# A nanobody against a DUF1292 protein, variant by variant

The starting design was a nanobody (VHH) that lay with its CDR3 loop along the strands of its target, a DUF1292 domain-containing protein from Paenibacillaceae.

Starting nanobody: ELQLVESGGGLVQAGGSLTVSCAASGFTISTYLVGWSRQAPGKERELVAAIDSDGDISYADTVKGRFTISRDNAKNTLYLQMNSLKPEDTAMYYCAKYSSRGGITLIYWGQGTQVTVSG

Target: MEDHAHALKRISVLKEAYGNEVLLVDENGAEQPFALKAEFSLGSRCYAALQSPSMRKEDEVEMFLIVMGADGTPQLETIEGDEEWEAASEAYDELLFAENV

A model of the two together, with the target as the first chain:
């Protein structure tokens, strides 16, 4: 697992493509708007923190991997490994802490 | 920057016809599932028609036989020809791009174009 001191950087890949919200389809086929709370790279991989309206009350987010599609448009994947998910979540928390200074 | 710009909506008499258009920029429509959805006031959004990258087309049962989806890849433009229009077809019509990867379906849709069918 990579060290948290490894290059953590803010990025704007989803924001440039989609703006401040990202629409996702849930398991029922309904479109759900997610607020784009952060996007960042950690090492060679890129991540996004997205927040649905139901997550807002507890200030919760869902973490996703950002990948590039064949024509250069960004897409999302689930983070399959628990250790990677925890590292991305810790990186997001680090970005939040830095903003409060 | 992704953009979907719908146009061609308007007021039409029941039984009439109308074609709406969607100009896409920032991506190539022929490489994605793209389609038309509609939403009437106070109702949920309904997928109306879609065409995938292989050219396979699907329609909602409520419009099958009356509506025709097509695309012009050279113009990067999606069309919906609507025939035999009914008052219940009245809605805001949205063009949508669907991107699926790893079980996640990401959607982009435009501002919509209003279609009003008077009886």
């Amino acid at each position: 697992m990579e060290d948290h001191a490894h290059a953590l950087k803010r990025i704007s890949v989803l924001k440039e493509a989609y703006g401040n919200e990202v629409l996702l389809v849930d398991e029922n086929g309904a479109e759900q708007p997610f607020a784009l709370k952060a996007e960042f790279s950690l090492g060679s991989r890129c991540y996004a923190a997205l927040q649905s309206p139901s997550m807002r009350k507890e200030d919760e987010v869902e973490m996703f991997l950002i990948v590039m599609g064949a024509d250069g448009t960004p897409q999302l994947e689930t983070i399959e490994g628990d250790e990677e998910w925890e590292a991305a979540s810790e990186a997001y928390d680090e970005l939040l802490f830095a903003e409060n200074v | 920057e992704l953009q979907l710009v719908e146009s061609g909506g308007g007021l039409v008499q029941a039984g009439g016809s109308l074609t709406v258009s969607c100009a896409a920029s920032g991506f190539t429509i022929s490489t994605y599932l793209v389609g038309w959805s509609r939403q009437a006031p106070g109702k949920e959004r309904e997928l109306v028609a879609a065409i995938d990258s292989d050219g396979d087309i699907s329609y909602a049962d409520t419009v099958k036989g009356r509506f025709t989806i097509s695309r012009d890849n050279a113009k990067n433009t999606l069309y919906l020809q609507m025939n035999s229009l009914k008052p219940e077809d009245t809605a805001m019509y949205y063009c949508a791009k669907y991107s699926s990867r790893g079980g996640i379906t990401l959607i982009y849709w435009g501002q919509g174009t209003q279609v009003t069918v008077s009886g």

Numbering runs sequentially along each chain and follows no antibody scheme. All structures and effects on binding here are a prediction model's estimates, presumably sensible but never measured.

The binder's Thr105 and Ile107 made backbone hydrogen bonds with target Val25 and Leu23, much as one strand pairs with another. Binder Ile104 rested on a patch including target Phe64 and Leu76, and binder Leu106 on target Tyr18, Val22, Leu24 and Gln75. Binder Arg101 formed a salt bridge with target Glu77, while Tyr32 in CDR1 hydrogen-bonded to target Asp71.

Every substitution was made in the binder, on the best design so far, called the template.

## Gly102→Tyr and Tyr108→Arg

The first variant combined Gly102→Tyr and Tyr108→Arg in CDR3 and was predicted to destabilize the complex severely. Gly102 had only grazed target Thr78, while Tyr108 had leaned on target Tyr18. The variant could not be placed reliably, so either added bulk at 102 or the lost aromatic contact might have been responsible.

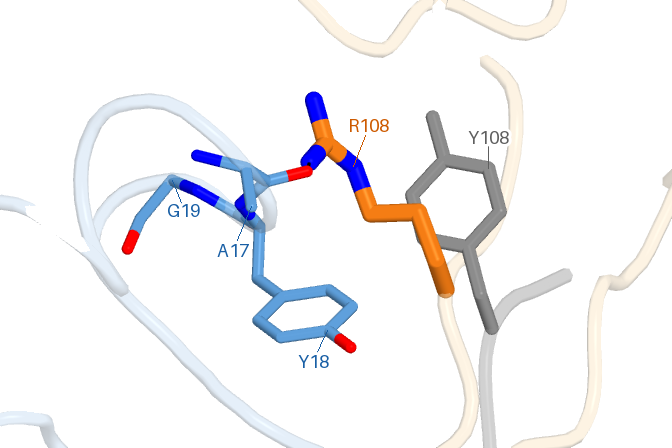
Tyr108→Arg near target Ala17, Tyr18 and Gly19, with the old side chain gray, the new one orange and target residues blue. These views use one predicted model apiece and draw its polar contacts as dashes; a bond that most other predictions lack is treated as absent in the text.

## Gly26→Pro and Tyr32→Trp

With Gly26→Pro and Tyr32→Trp in CDR1, predicted affinity was essentially unchanged. Proline gave up a marginal contact with target Thr73, and tryptophan lay against target Asp71 where tyrosine had hydrogen-bonded. This edge of the interface seemed tolerant, but the template was kept.

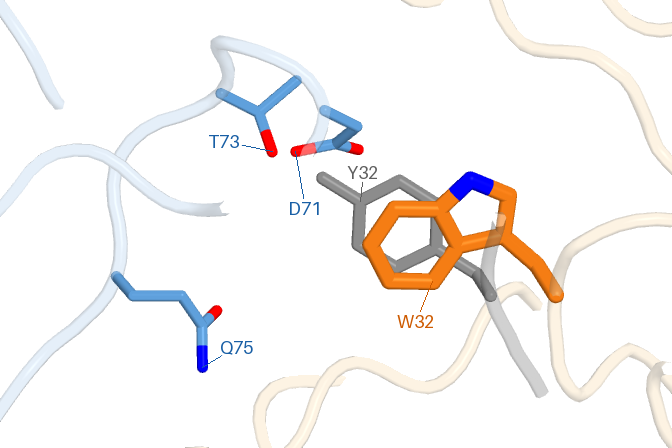
Tyr32→Trp beside target Asp71, Thr73 and Gln75.

## Gly102→Lys and Ile104→Val

Gly102→Lys with Ile104→Val improved the modelled interface, and both entered the template. Lys102 formed a salt bridge with target Glu77 and backbone hydrogen bonds with target Thr78. The smaller Val104 lost Thr78 but kept target Phe64, Leu76 and Glu77. A positive charge facing an acidic surface is the natural explanation, although the substitutions were not tested separately.

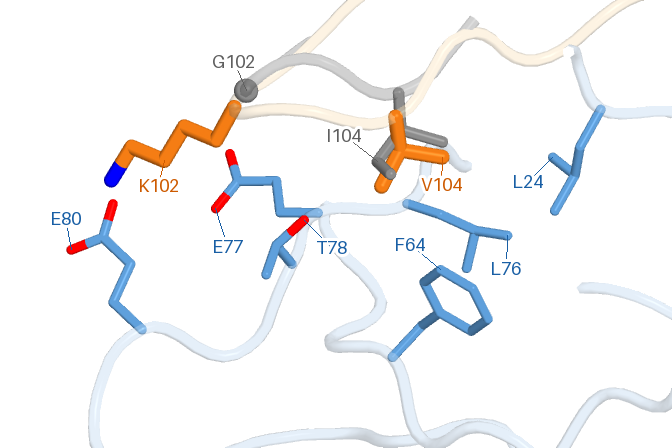
Ile104→Val and Gly102→Lys with target Phe64, Leu76, Glu77 and Thr78.

## Lys102→Tyr and Gly103→Leu

The pair Lys102→Tyr and Gly103→Leu was strongly disfavored by the calculation, and no dependable binding mode emerged. Tyrosine could not reproduce the lysine's salt bridge to target Glu77. Gly103 had hardly met target Thr78, but its flexible backbone may have helped the loop turn.

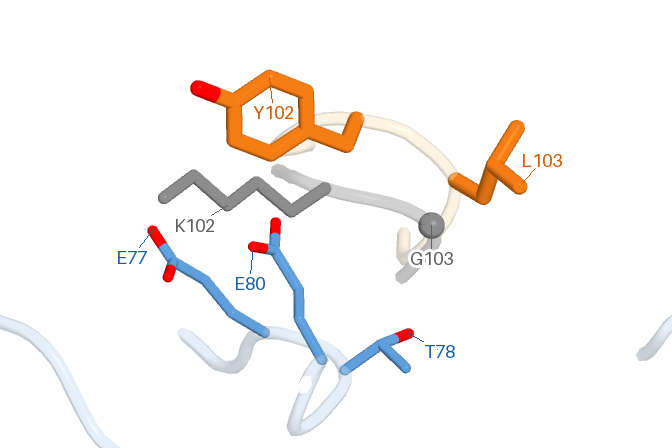
Lys102→Tyr and Gly103→Leu, overlaid on the template's pose, near target Glu77, Thr78 and Glu80.

## Val104→Ala and Leu106→Asp

Val104→Ala and Leu106→Asp gave a much lower predicted affinity and an uncertain placement. Alanine offered less surface to target Phe64 and Leu76, and aspartate brought a charge where leucine had met target Tyr18, Val22 and Leu24. Burying a carboxylate among such side chains costs hydration with little in return, which probably contributed.

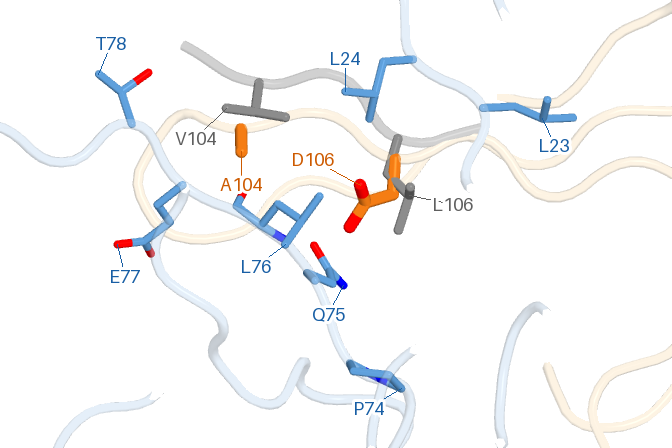
Leu106→Asp and Val104→Ala, superimposed on the template's pose, with target Leu23, Leu24, Gln75 and Leu76.

## Tyr98→Phe, Lys102→Glu and Thr105→Ile

A variant carrying Tyr98→Phe, Lys102→Glu and Thr105→Ile was far inferior by the score and had no trustworthy pose. Glutamate at 102 would have faced target Glu77, turning attraction into repulsion. Phenylalanine also lacked the hydroxyl of Tyr98, which had hydrogen-bonded to target Glu31. Isoleucine could in principle have kept the backbone pairing with target Val25, but its effect remained unknown.

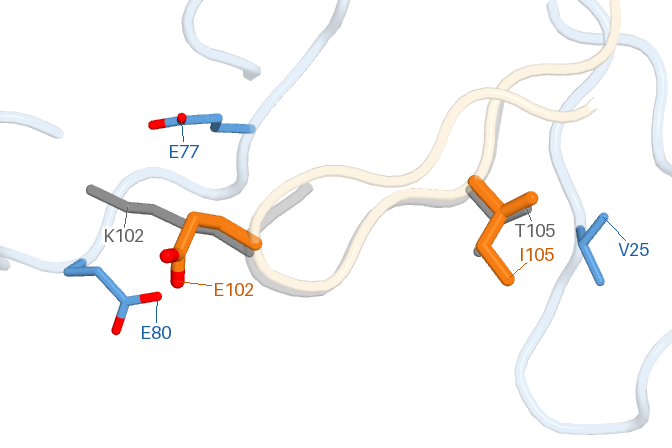
Lys102→Glu and Thr105→Ile with target Val25, Glu77 and Glu80.

## Arg101→His and Lys102→His

After Arg101→His and Lys102→His, the modelled interface deteriorated sharply, leaving the binder's position unresolved. Both original residues had formed salt bridges with target Glu77, and the arginine had also stretched across target Val67 and Gln75. Histidine, shorter and mostly uncharged at neutral pH, presumably supplied neither the reach nor the charge.

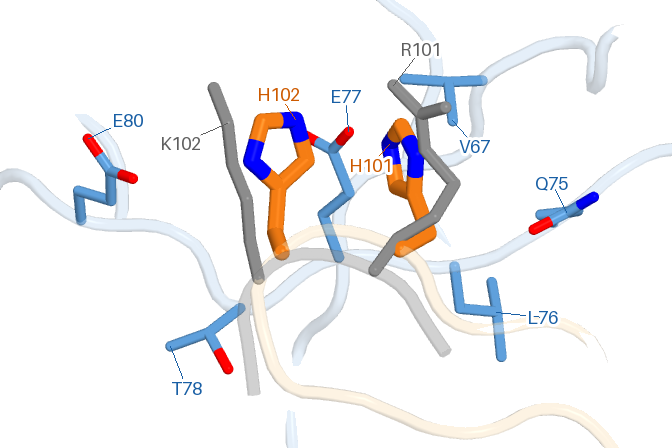
Arg101→His and Lys102→His, laid onto the template's pose, near target Val67, Gln75 and Glu77.

## Ser99→Asn, Ser100→Thr and Ile107→Ser

Together, Ser99→Asn, Ser100→Thr and Ile107→Ser were predicted to stabilize the complex, and this variant became the template. Ser107 surrendered the isoleucine's packing but kept the backbone bond to target Leu23 and added a hydrogen bond to target Glu31. Asn99 settled against target Gln75, while Thr100 made no lasting contact.

Elsewhere, binder Leu2 gained target Ala17 and Tyr18, and the backbone of binder Gly26 bonded to target Thr73. Binder Lys97 lost a salt bridge to target Asp71, and binder Tyr98 its hydrogen bond to target Glu31. With so much rearranged, no single substitution could take the credit.

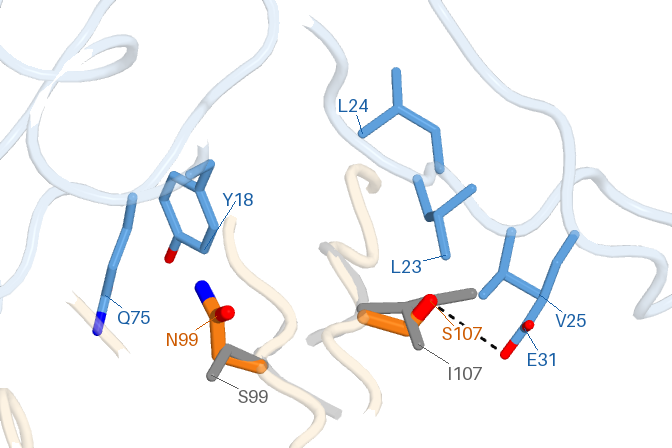
Ile107→Ser and Ser99→Asn with target Leu23, Val25, Glu31 and Gln75.

## Phe27→Met, Tyr98→Val and Arg101→Lys

Phe27→Met, Tyr98→Val and Arg101→Lys lowered the predicted affinity. The substituted residues explained little: Lys101 retained the arginine's contacts, Met27 stayed peripheral, and Val98 lost only a glancing touch on target Glu31. The cost may have been indirect, since binder Tyr32 and Asn99 both let go of target Gln75, and binder Leu2 of target Ala17.

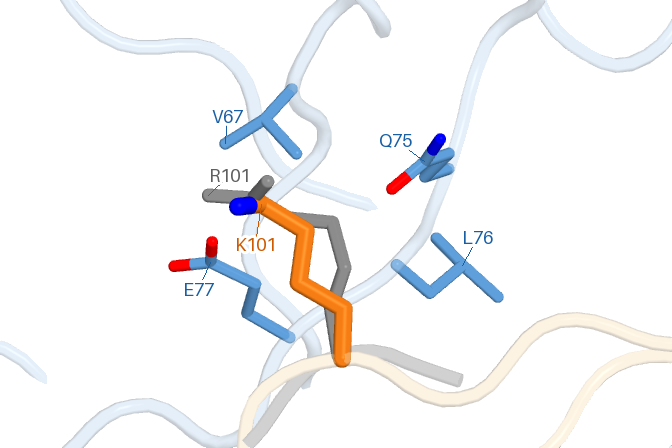
Arg101→Lys beside target Val67, Gln75, Leu76 and Glu77.

## Thr28→Asn, Lys102→Glu and Val104→Lys

The combination of Thr28→Asn, Lys102→Glu and Val104→Lys was heavily disfavored by the calculation, which found no convincing arrangement. Position 102 again carried an acid, where lysine had by now bridged target Glu77 and Glu80. A lysine at 104 did not compensate, plausibly because target Phe64 and Leu76 make poor neighbors for a charge. The fate of Thr28's backbone bond to target Asp71 could not be read.

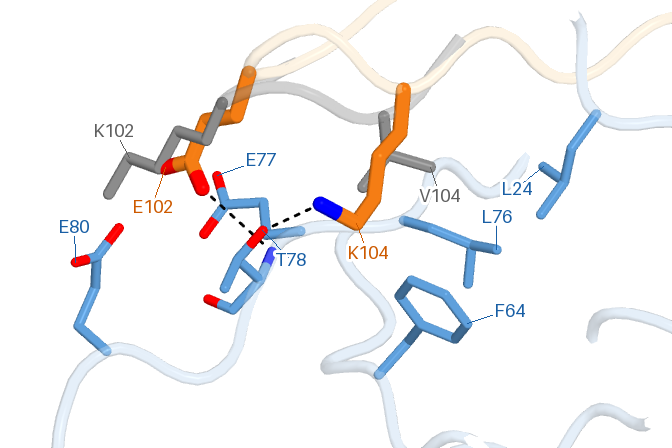
Val104→Lys and Lys102→Glu with target Phe64, Leu76, Glu77 and Glu80.

## Ile29→Leu, Leu106→Met and Tyr108→Phe

With Ile29→Leu, Leu106→Met and Tyr108→Phe, predicted affinity was higher, and all three were carried forward. The long, flexible Met106 kept target Tyr18, Val22 and Leu24 and extended to Gln75 and Leu76. Phe108 still lay on target Tyr18, so that contact needed no hydroxyl, and Leu29 stayed off the interface. Fuller packing at 106 was the likeliest cause, though it was not isolated.

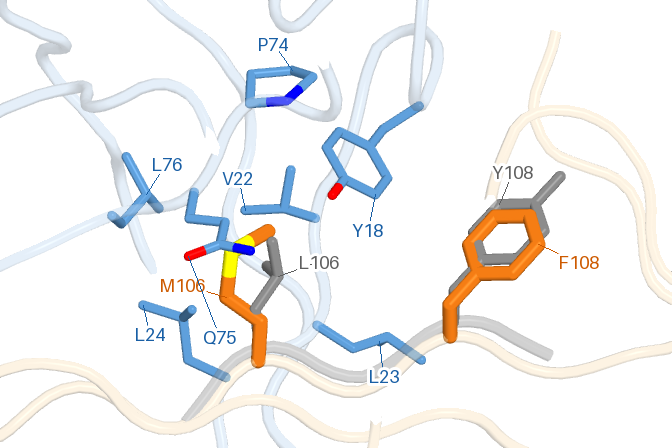
Leu106→Met and Tyr108→Phe among target Tyr18, Val22, Leu24, Gln75 and Leu76.

## Thr31→Ser, Val104→Pro and Met106→Leu

Thr31→Ser, Val104→Pro and Met106→Leu made the modelled interface deteriorate greatly. Leu106 withdrew from target Gln75 and Leu76, and Ser31 lost a faint contact with target Asp71. Pro104 sat on target Leu24, Phe64 and Leu76 but left Glu77 and Thr78. Binder Lys102 also lost its salt bridge to target Glu77, suggesting that the rigid proline had reshaped the loop. New contacts from binder Tyr32 and Tyr98 did not make up the difference.

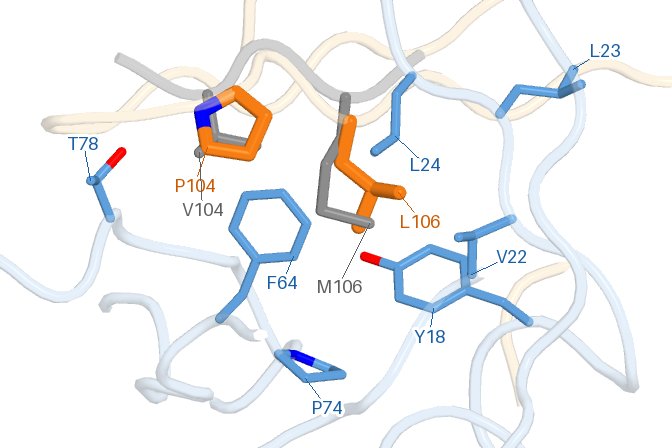
Met106→Leu and Val104→Pro with target Tyr18, Val22, Leu24 and Phe64.

## Phe27→Tyr, Arg101→Met and Ser107→Pro

Introducing Phe27→Tyr, Arg101→Met and Ser107→Pro was predicted to destabilize the complex badly, and the docking became ambiguous. Methionine had no charge to offer target Glu77. Proline had neither a backbone NH for pairing with target Leu23 nor a hydroxyl for target Glu31. Either seemed a likelier cause than the change at Phe27, which had merely skimmed the target.

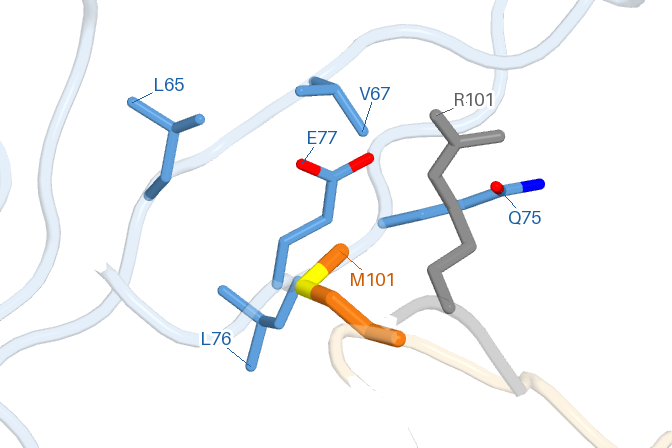
Arg101→Met, overlaid on the template's pose, near target Val67, Gln75 and Glu77.

## Tyr98→Lys and Met106→Gly

For Tyr98→Lys with Met106→Gly, predicted affinity was far lower and no reliable pose remained. Tyr98 had only brushed target Glu31, whereas Met106 had filled the space among target Tyr18, Val22, Leu24 and Leu76. Glycine would have emptied that space and probably loosened the paired backbone on either side.

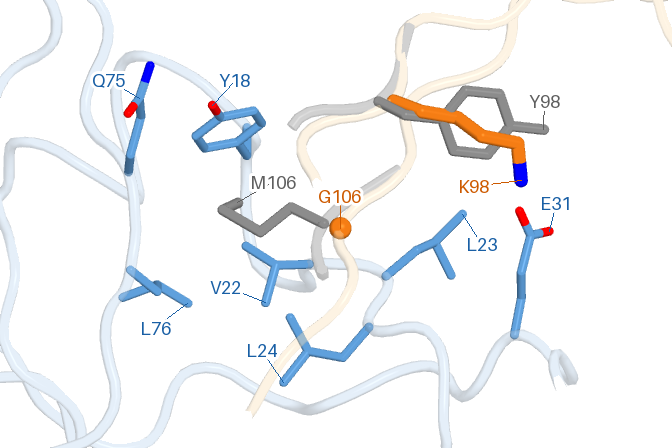
Met106→Gly and Tyr98→Lys, placed on the template's pose, with target Tyr18, Val22, Leu24 and Glu31.

## Thr28→Lys, Tyr98→Asn and Val104→Leu

The variant with Thr28→Lys, Tyr98→Asn and Val104→Leu proved markedly inferior by the score and could not be positioned with confidence. The earlier contacts gave no clear reason. Leucine, which branches farther from the backbone than valine or isoleucine, may have fitted target Phe64 and Leu76 poorly, or the ring of Tyr98 may have been supporting CDR3.

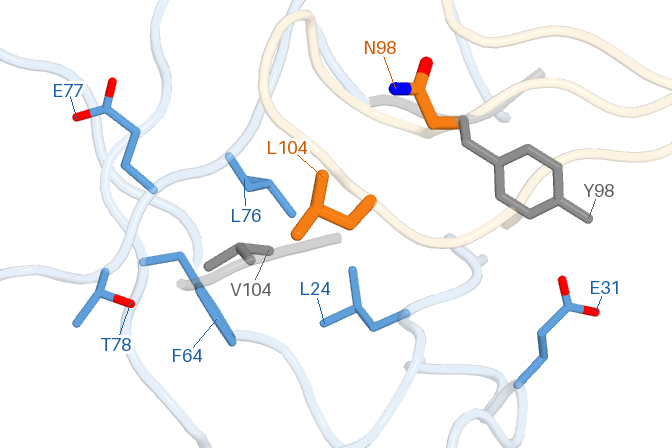
Val104→Leu and Tyr98→Asn, superimposed on the template's pose, with target Glu31, Phe64 and Leu76.

## Lys97→Leu

Lys97→Leu, made alone at the base of CDR3, was favored by the calculation and retained. The lysine, having earlier lost its salt bridge, had only grazed target Tyr18, and leucine made no persistent target contact. The benefit therefore looked indirect, perhaps a resettling of the loops. Binder Phe27 and Tyr32 engaged target Thr73, and binder Tyr98 met target Val25. In exchange, hydrogen bonds were lost from binder Leu2 to target Ala17 and from binder Tyr32 to target Gln75.

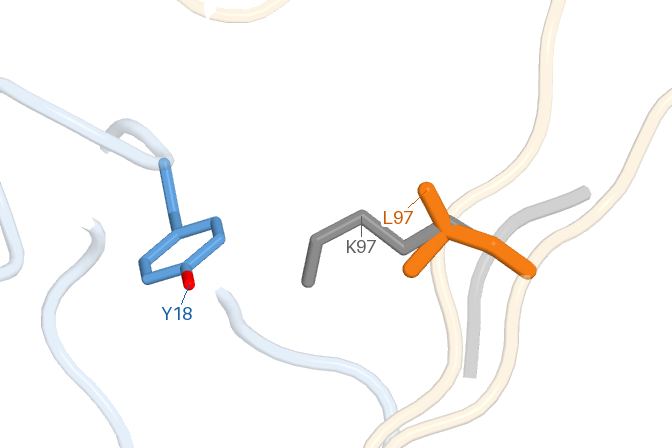
Lys97→Leu near target Tyr18.

## The resulting design

The Lys97→Leu variant was the best overall, far superior to the start by the score, and its interface was predicted with confidence. It also carried Ile29→Leu, Ser99→Asn, Ser100→Thr, Gly102→Lys, Ile104→Val, Leu106→Met, Ile107→Ser and Tyr108→Phe.

Final nanobody: ELQLVESGGGLVQAGGSLTVSCAASGFTLSTYLVGWSRQAPGKERELVAAIDSDGDISYADTVKGRFTISRDNAKNTLYLQMNSLKPEDTAMYYCALYNTRKGVTMSFWGQGTQVTVSG

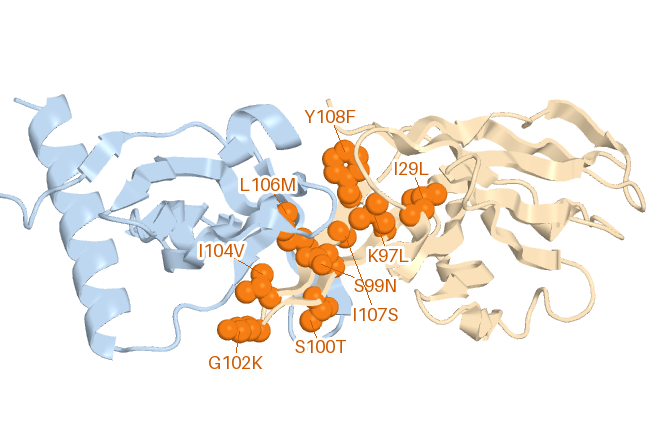
The whole final complex, with the target pale blue, the binder pale orange and side chains that differ from the start as orange spheres.

## What this target wants from a binder

The predictions favored a CDR3 whose backbone at 105 and 107 paired with target Val25 and Leu23, with serine at 107 also reaching target Glu31. Hydrophobic side chains alternated with these positions: valine or isoleucine at 104 against target Phe64 and Leu76, methionine (apparently ahead of leucine) at 106 against target Tyr18, Val22 and Leu24, and an aromatic ring at 108 on target Tyr18.

They also favored long, positive side chains facing target Glu77, namely arginine at 101 and lysine at 102. Leucine was preferred to an unpaired lysine at 97, and CDR1 added support at target Asp71 and Thr73.

Because most substitutions came in groups, the things to avoid are less certain individually. The calculation disfavored variants that removed the positive charge at 101 or 102, put a charge or a very small residue at 104 or 106, placed leucine at 104, replaced Tyr98, or introduced proline at 104 or 107.